# Minibinder variants against a Verrucomicrobiaceae RelE/ParE family toxin

The site posed a problem of mixed chemistry: a binder had to cover aliphatic and aromatic side chains while accommodating the acids and bases around them, which are costly to strip of water unless given a partner. This largely helical surface belonged to a type II toxin-antitoxin system RelE/ParE family toxin from Verrucomicrobiaceae.

Target sequence: METEYHRLVPRDLRVALDYYEFEGGPDLADRFFAEVESCISAIEKRPKGHHFSDGGYRRAGLRSFPYHFLYEVDEEGIWIAALRHDNRHPSYGLRRNKRSQR

Starting minibinder, 68 residues: MKSKAERKREYEREFKKVAKEIEAALGAAGMKNKDAVYLFKKLLKLKVTGRTLGNLKALGRIVRRFIR

A model of the two together, with the target as the first chain:
Amino acid sequence: METEYHRLVPRDLRVALDYYEFEGGPDLADRFFAEVESCISAIEKRPKGHHFSDGGYRRAGLRSFPYHFLYEVDEEGIWIAALRHDNRHPSYGLRRNKRSQR
Amino acid sequence: MKSKAERKREYEREFKKVAKEIEAALGAAGMKNKDAVYLFKKLLKLKVTGRTLGNLKALGRIVRRFIR
């Protein structure tokens, strides 16, 4: 089972990393990213073990930070649509789709 | 058993090699995903000091997923 990411997920991650580095320095940003990695691992371990959210995506939250991933799973694998702040408008990321572009 | 100085030089050589490989892959993917390039550079800055070789390779694998 393969995990793929929408092309804007790196931007979601960078914006959050910049914020936490500004707020609490490199150590806080590093802790944030460690939880990002843990959350992705949890998704891969139990792809269907997380609640559905808006737009038919599943939602997996970080433990200590107010962020969650939006993702879907099918026969081809896991597709992560967005990393969204818990308080972000719930439409954020819902227009992203798995359609591949070169 | 390698000395501390030899381990540091080995880490630096492998760091440069992995960085070159990722930069080449990002250059080939170019303008397709500039956000992945920026994420890689951000993560590299955050993890520069004292990192084990294993952590550097894991970072490279993570970033490469975004440049397809």

All structures were predicted, and all binding changes were computed from those models rather than measured. Each design was made from, and compared with, the best one so far, called the incumbent. Replacements always refer to the binder.

Design 1. The replacement p.Arg65Ala was predicted to improve binding greatly. In binder helix 3, Arg65 had rested against target Tyr5, and alanine kept that contact with only a methyl group. Elsewhere, binder Tyr38 gained a hydrogen bond to target Asp18 and binder Asp35 reached target Arg14, although some packing was lost, including that of binder Ala36 against target Pro10. The long, charged side chain was apparently unnecessary, and removing it may have let helix 2 settle more favorably. This design became the incumbent.

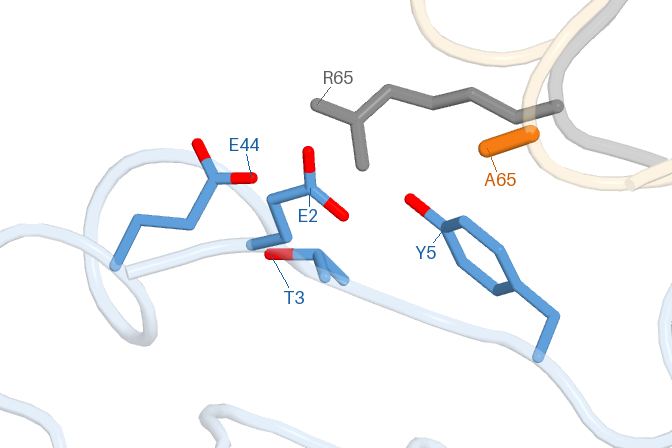
The site of p.Arg65Ala, with the old side chain in gray, the new one in orange, and target Glu2, Thr3, Tyr5 and Glu44 in blue. In every panel, a dashed line is a polar contact in that particular model; a bond that most other predictions lack is treated as absent in the text.

Design 2. With p.Leu39Phe, computed binding went down sharply. Leu39, in binder helix 2, had nestled against target Pro10, Leu13 and Arg14. The variant could not be placed reliably on the target, so its contacts were unknown. A rigid aromatic ring was plausibly too bulky for a space that suited leucine.

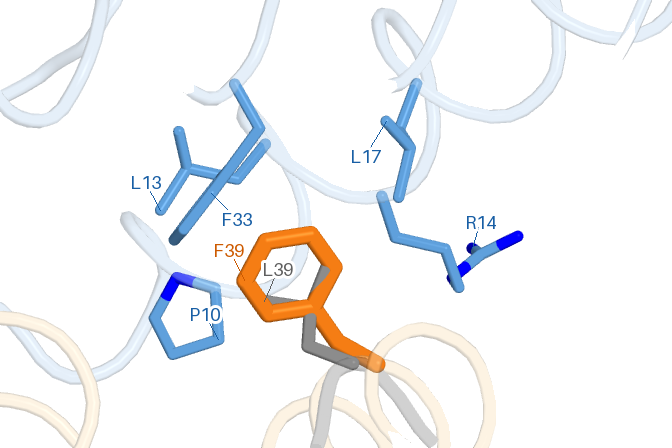
The replacement p.Leu39Phe among target Pro10, Leu13, Arg14, Leu17 and Phe33.

Design 3. The modelled interface deteriorated severely with p.Asn33Asp. Asn33 lay in a binder loop against target Pro10, and no dependable arrangement emerged for the aspartate variant. Because the two side chains are nearly the same shape, the likelier causes were a charge next to the nonpolar proline or the loss of the amide as a hydrogen-bond donor.

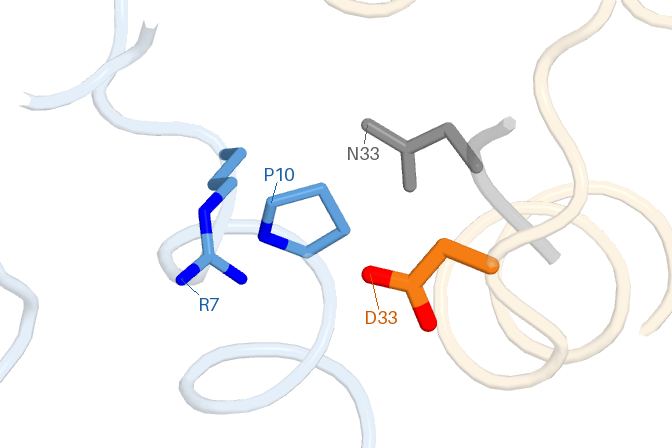
The replacement p.Asn33Asp beside target Arg7 and Pro10.

Design 4. Combining p.Lys42Gln + p.Phe66Leu was predicted to impair binding greatly. In helix 2, binder Lys42 had formed salt bridges with target Asp18 and Glu21 and leaned on Leu17. In helix 3, binder Phe66 had covered target Tyr5, Pro10 and Leu13. The variant's placement was uncertain. Glutamine cannot make salt bridges and leucine offers less surface than phenylalanine, so either change could have contributed.

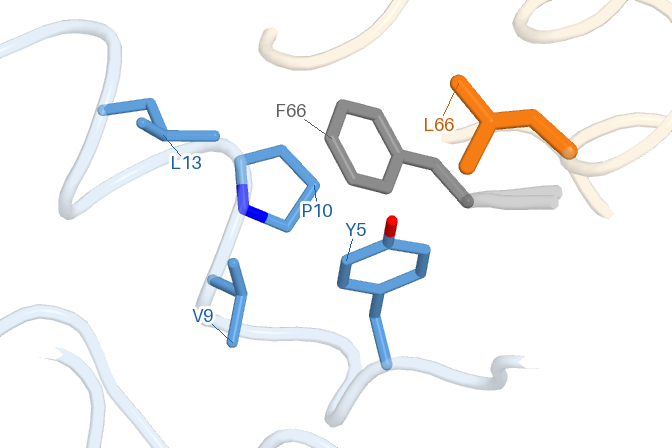
The replacement p.Phe66Leu with target Tyr5, Val9, Pro10 and Leu13, the variant superimposed on the earlier design's pose.

Design 5. For p.Leu43Asn + p.Ala65Gly, computed binding fell steeply. Binder Leu43, in helix 2, had met target Leu17 and Phe33, while binder Ala65 had touched target Tyr5. No trustworthy complex was obtained. Asparagine would bring a polar amide to a greasy patch, and glycine would remove the methyl group and could loosen helix 3, but their effects were not separated.

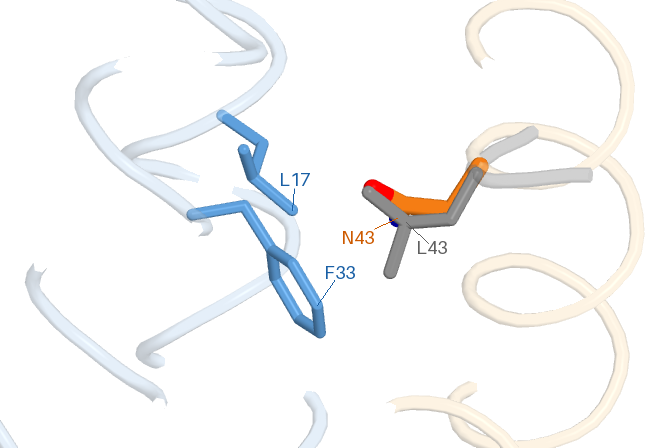
The replacement p.Leu43Asn next to target Leu17 and Phe33.

Design 6. With p.Leu46Lys, the modelled interface improved greatly. In the binder loop between helices 2 and 3, Leu46 had touched target Pro26, whereas lysine lay against target Asp30 and formed a salt bridge with it. The binder also shifted: its Arg51 came against target Asp30 and Arg31, and its Asn55 hydrogen-bonded to the backbone of target Asp30. In exchange, binder Lys42 and Leu43 left target Leu17, and binder Leu59 left target Phe33. A positive charge probably suited this acidic edge, though the repositioning may have shared in the gain. This design became the incumbent, carrying Ala65 and Lys46.

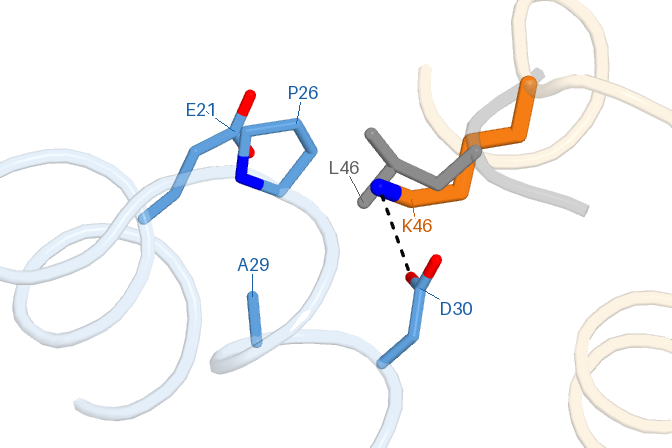
The replacement p.Leu46Lys with target Glu21, Pro26, Ala29 and Asp30.

Design 7. The pair p.Tyr38Gln + p.Arg51Glu was predicted to impair binding. In binder helix 2, Tyr38 had lain against target Arg14 and Asp18, hydrogen-bonding to the latter. Glutamine bonded to Arg14 instead and lost Asp18. In binder helix 3, Arg51 had sat near the like charge of target Arg31, while glutamate touched target Asp30 and Ala34 and faced the like charge of Asp30. Reversing the charge thus appeared to exchange one repulsion for another, and the missing tyrosine ring may also have mattered.

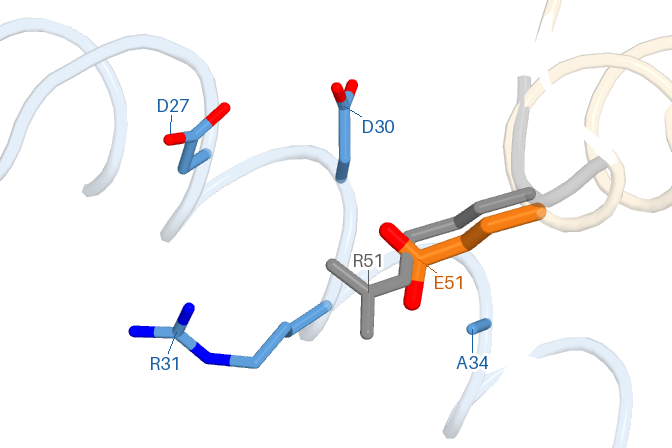
The replacement p.Arg51Glu with target Asp27, Asp30, Arg31 and Ala34.

Design 8. After p.Asp35Gly, computed binding dropped far below the incumbent's. Asp35, in binder helix 2, had contacted target Pro10, Arg11 and Arg14, with a salt bridge to Arg14. The glycine variant had no well-defined position on the target. It probably suffered from losing an acid beside these arginines, and perhaps from a less stable helix.

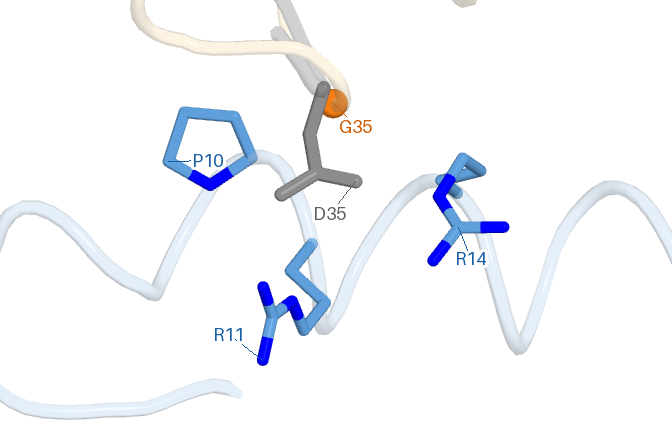
The replacement p.Asp35Gly opposite target Pro10, Arg11 and Arg14.

Design 9. The modelled interface deteriorated greatly under p.Leu39Phe + p.Asn55Leu. Binder Leu39 had rested on target Leu13 and Arg14. Binder Asn55, in helix 3, had touched target Phe33 and hydrogen-bonded to the target backbone at Asp30 and Ala34, bonds that a leucine side chain cannot make. No reliable complex resulted. Since phenylalanine at position 39 had already fared poorly alone, the cost of losing the asparagine could not be judged here.

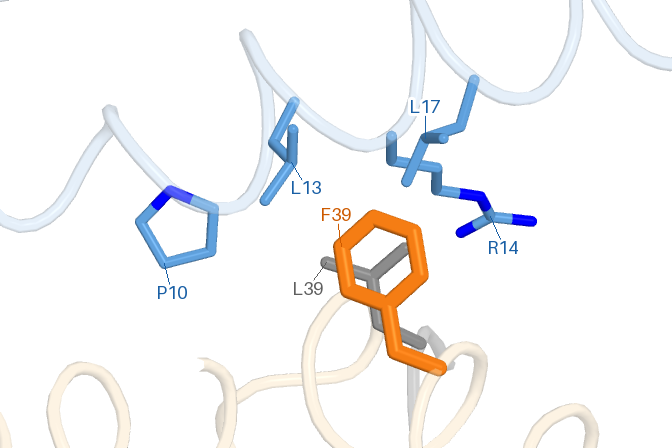
The replacement p.Leu39Phe with target Pro10, Leu13, Arg14 and Leu17.

Design 10. Together, p.Asp35Lys + p.Leu39Val were predicted to impair binding severely. Binder Asp35 had paired with target Arg14, and binder Leu39 had touched that arginine and target Leu13. The new contacts could not be established. Lysine would face the positive charges of target Arg11 and Arg14, making repulsion a reasonable explanation, although this design alone could not exclude an effect of the shorter valine.

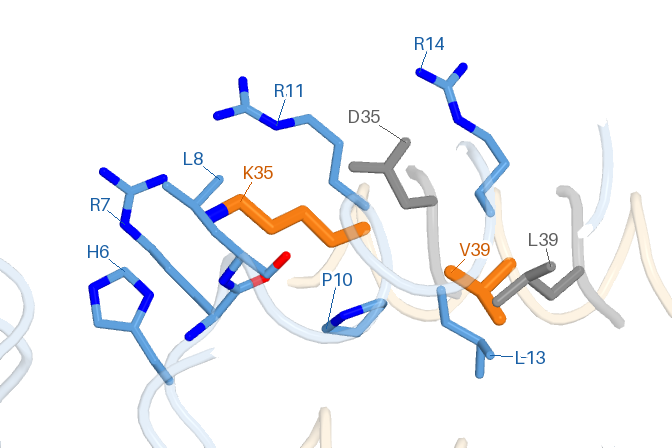
The pair p.Asp35Lys + p.Leu39Val near target Pro10, Arg11, Leu13 and Arg14, the variant overlaid on the earlier design's pose.

Design 11. Computed binding went down steeply with p.Leu39Arg. Leucine had supplied a compact nonpolar surface to target Leu13 and Arg14, and the arginine variant found no convincing fit. Its greater length, together with a positive charge next to target Arg14, probably made it unsuitable.

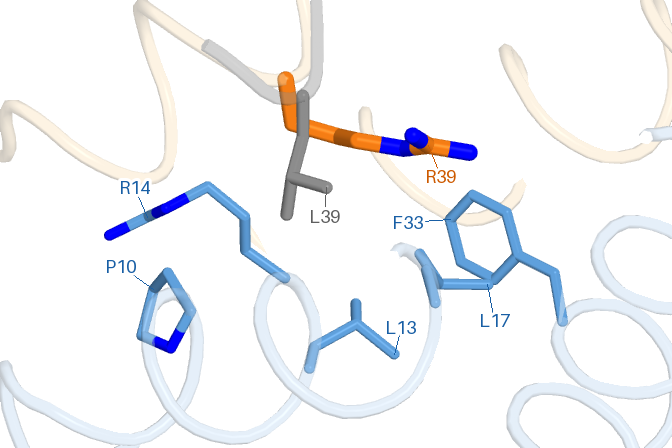
The replacement p.Leu39Arg among target Pro10, Leu13, Arg14, Leu17 and Phe33.

Design 12. With p.Asn33Met, the modelled interface deteriorated sharply. In the incumbent, binder Asn33 touched target Pro10 and hydrogen-bonded to the backbone of target Arg7. Methionine left the binding geometry unresolved. Both an acid of similar shape and a nonpolar side chain had now fared poorly here, suggesting that the amide's ability to donate a hydrogen bond mattered.

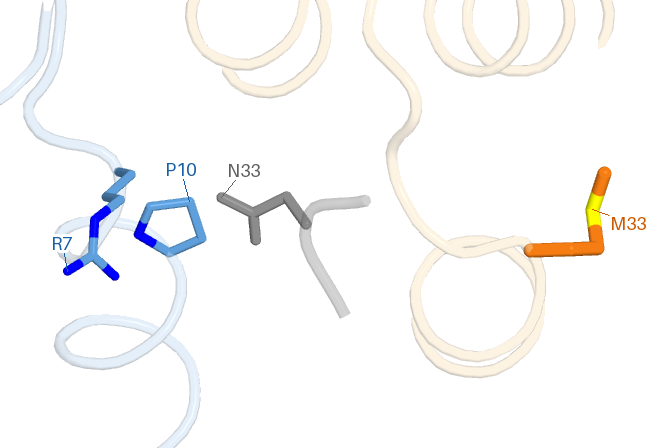
The replacement p.Asn33Met beside target Arg7 and Pro10, the variant superimposed on the earlier design's pose.

Design 13. The replacement p.Arg51Asp was predicted to impair binding greatly. Binder Arg51 had stretched along target Asp30 and Arg31, and the aspartate variant could not be positioned with confidence. A short acid would offer less packing and would probably be repelled by Asp30. Taken with design 7, this suggested that a negative charge was unwelcome here, despite the nearby target arginine.

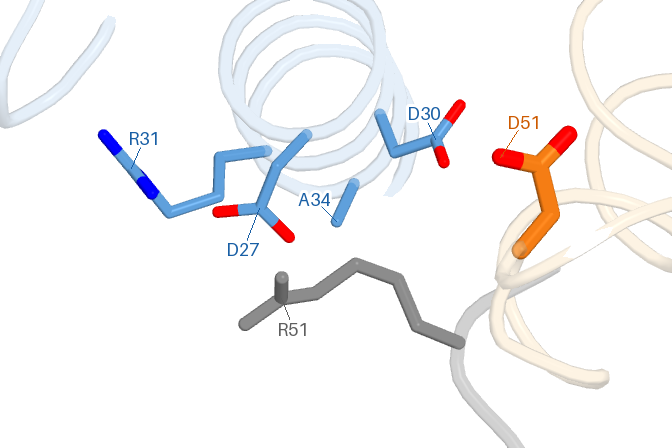
The replacement p.Arg51Asp with target Asp27, Asp30, Arg31 and Ala34, the variant overlaid on the earlier design's pose.

Design 14. Computed binding stayed about the same with p.Arg68Lys. At the binder's C terminus, Arg68 had formed a salt bridge with target Glu2 and a hydrogen bond to the backbone of target Thr3, while lysine only grazed Glu2. These interactions apparently added little, as is common at a mobile chain end. The incumbent was retained.

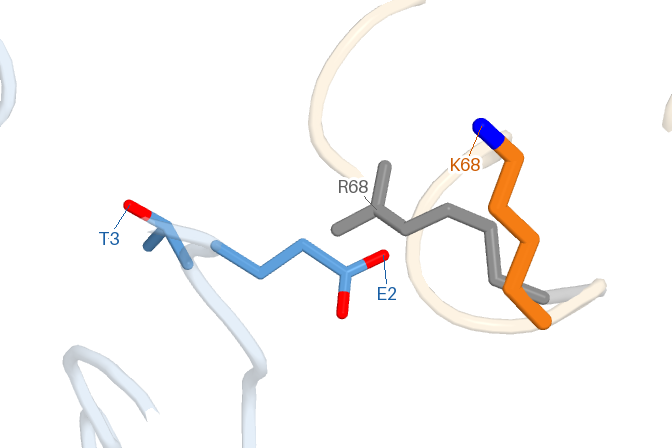
The replacement p.Arg68Lys near target Glu2 and Thr3.

Design 15. For p.Asn55Glu, the modelled interface deteriorated greatly. Binder Asn55 had bonded to the target backbone at Asp30 and Ala34 and touched Phe33, but glutamate merely brushed target Glu37. The binder moved, gaining salt bridges from its Lys46 to target Glu21 and from its Arg51 to target Glu37, and bringing its Phe40 against target Phe33. Meanwhile, binder Asn33 lost target Arg7 and Pro10, and binder Tyr38 lost its hydrogen bond to target Asp18. A carboxylate cannot donate to backbone carbonyls, which may have driven the move, and the new salt bridges evidently did not compensate.

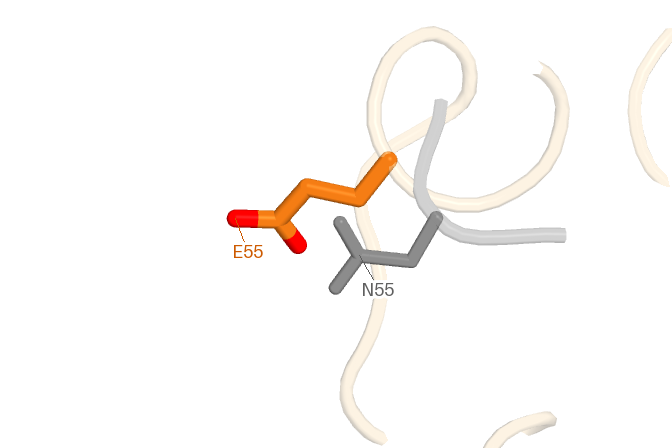
The replacement p.Asn55Glu, with the old binder superimposed on the new pose and no target residue near enough to be drawn.

Design 16. The replacement p.Leu39Val was predicted to leave binding essentially unchanged. Valine kept the contact with target Arg14 and exchanged target Leu13 for Leu17 and Phe33. Binder Arg51 also reached target Ala34, while binder Lys42 lost its salt bridge to target Asp18. A smaller aliphatic residue therefore seemed acceptable, pointing to p.Asp35Lys as the main liability in design 10. The incumbent kept Leu39.

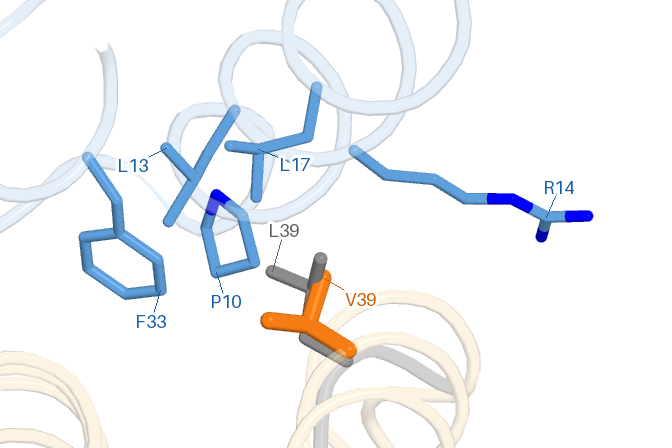
The replacement p.Leu39Val among target Pro10, Leu13, Arg14, Leu17 and Phe33.

Design 17. With p.Lys46Arg + p.Phe66Leu, computed binding went up. Binder Arg46 preserved the salt bridge to target Asp30, added one to target Glu21 and touched target Pro26. Binder Leu66 kept phenylalanine's contacts with target Tyr5 and Pro10 but gave up His6 and Arg7, and binder Lys42 returned to target Leu17. The broad guanidinium group may have spanned the acids better than lysine, though neither replacement was tested alone. Leucine's acceptance here also cast suspicion on p.Lys42Gln in design 4, albeit in a different background. Both replacements passed into the new incumbent.

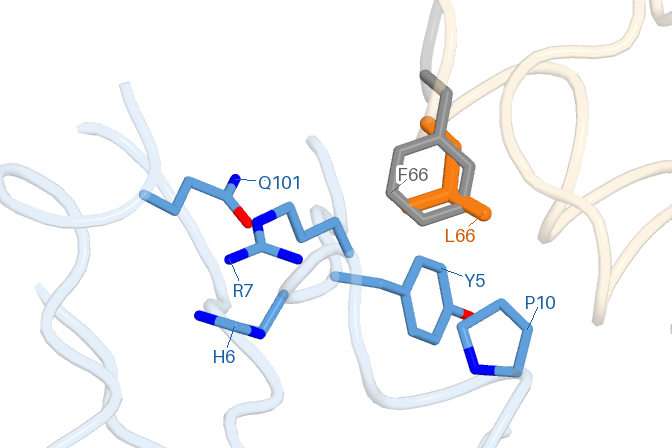
The replacement p.Phe66Leu with target Tyr5, His6, Arg7, Pro10 and Gln101.

Design 18. The modelled interface neither improved nor deteriorated appreciably with p.Arg64Glu. At this position in binder helix 3, neither arginine nor glutamate made persistent contact with the target, which probably explained why reversing the charge mattered so little. The replacement was not carried forward.

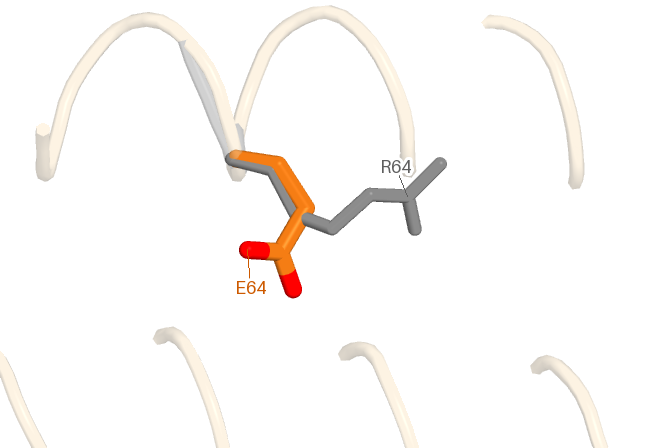
The replacement p.Arg64Glu, with no target residue close enough to be shown.

The best overall was design 17, which differed from the start by p.Leu46Arg + p.Arg65Ala + p.Phe66Leu and was predicted to bind far better.

Final sequence: MKSKAERKREYEREFKKVAKEIEAALGAAGMKNKDAVYLFKKLLKRKVTGRTLGNLKALGRIVRALIR

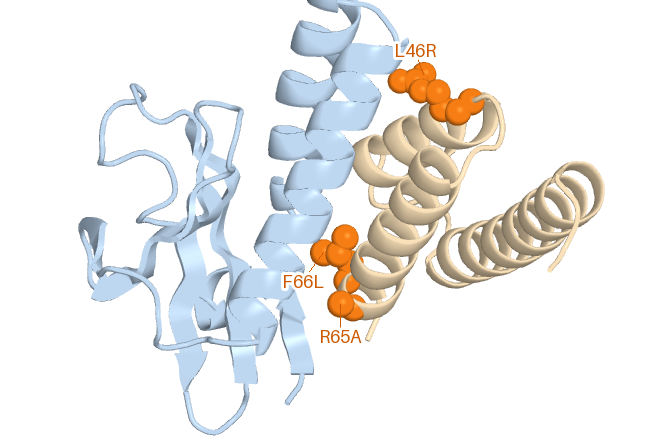
The whole final complex, with the target in pale blue, the binder in pale orange and the side chains that differ from the start as orange spheres.

The predictions favored a compact nonpolar center surrounded by matched charges and hydrogen bonds to the target backbone. At the center, binder position 39 suited leucine or valine, binder Leu43 met target Phe33, and binder Ala65 and Leu66 covered target Tyr5, with alanine preferred to arginine at 65. Around it, the models favored an acid at binder position 35 facing target Arg14, and a base at position 46 facing target Asp30 and, as arginine, Glu21. Binder Tyr38 and Lys42, beside target Asp18, also seemed worth keeping, although they, like Leu43, were changed only in combinations. Asparagine was preferred at binder positions 33 and 55, where it bonded to the target backbone. The predictions argued against phenylalanine or arginine at binder position 39, glycine or lysine at 35, methionine at 33, and acids at 33, 51 or 55, while positions 64 and 68 tolerated the replacements tried.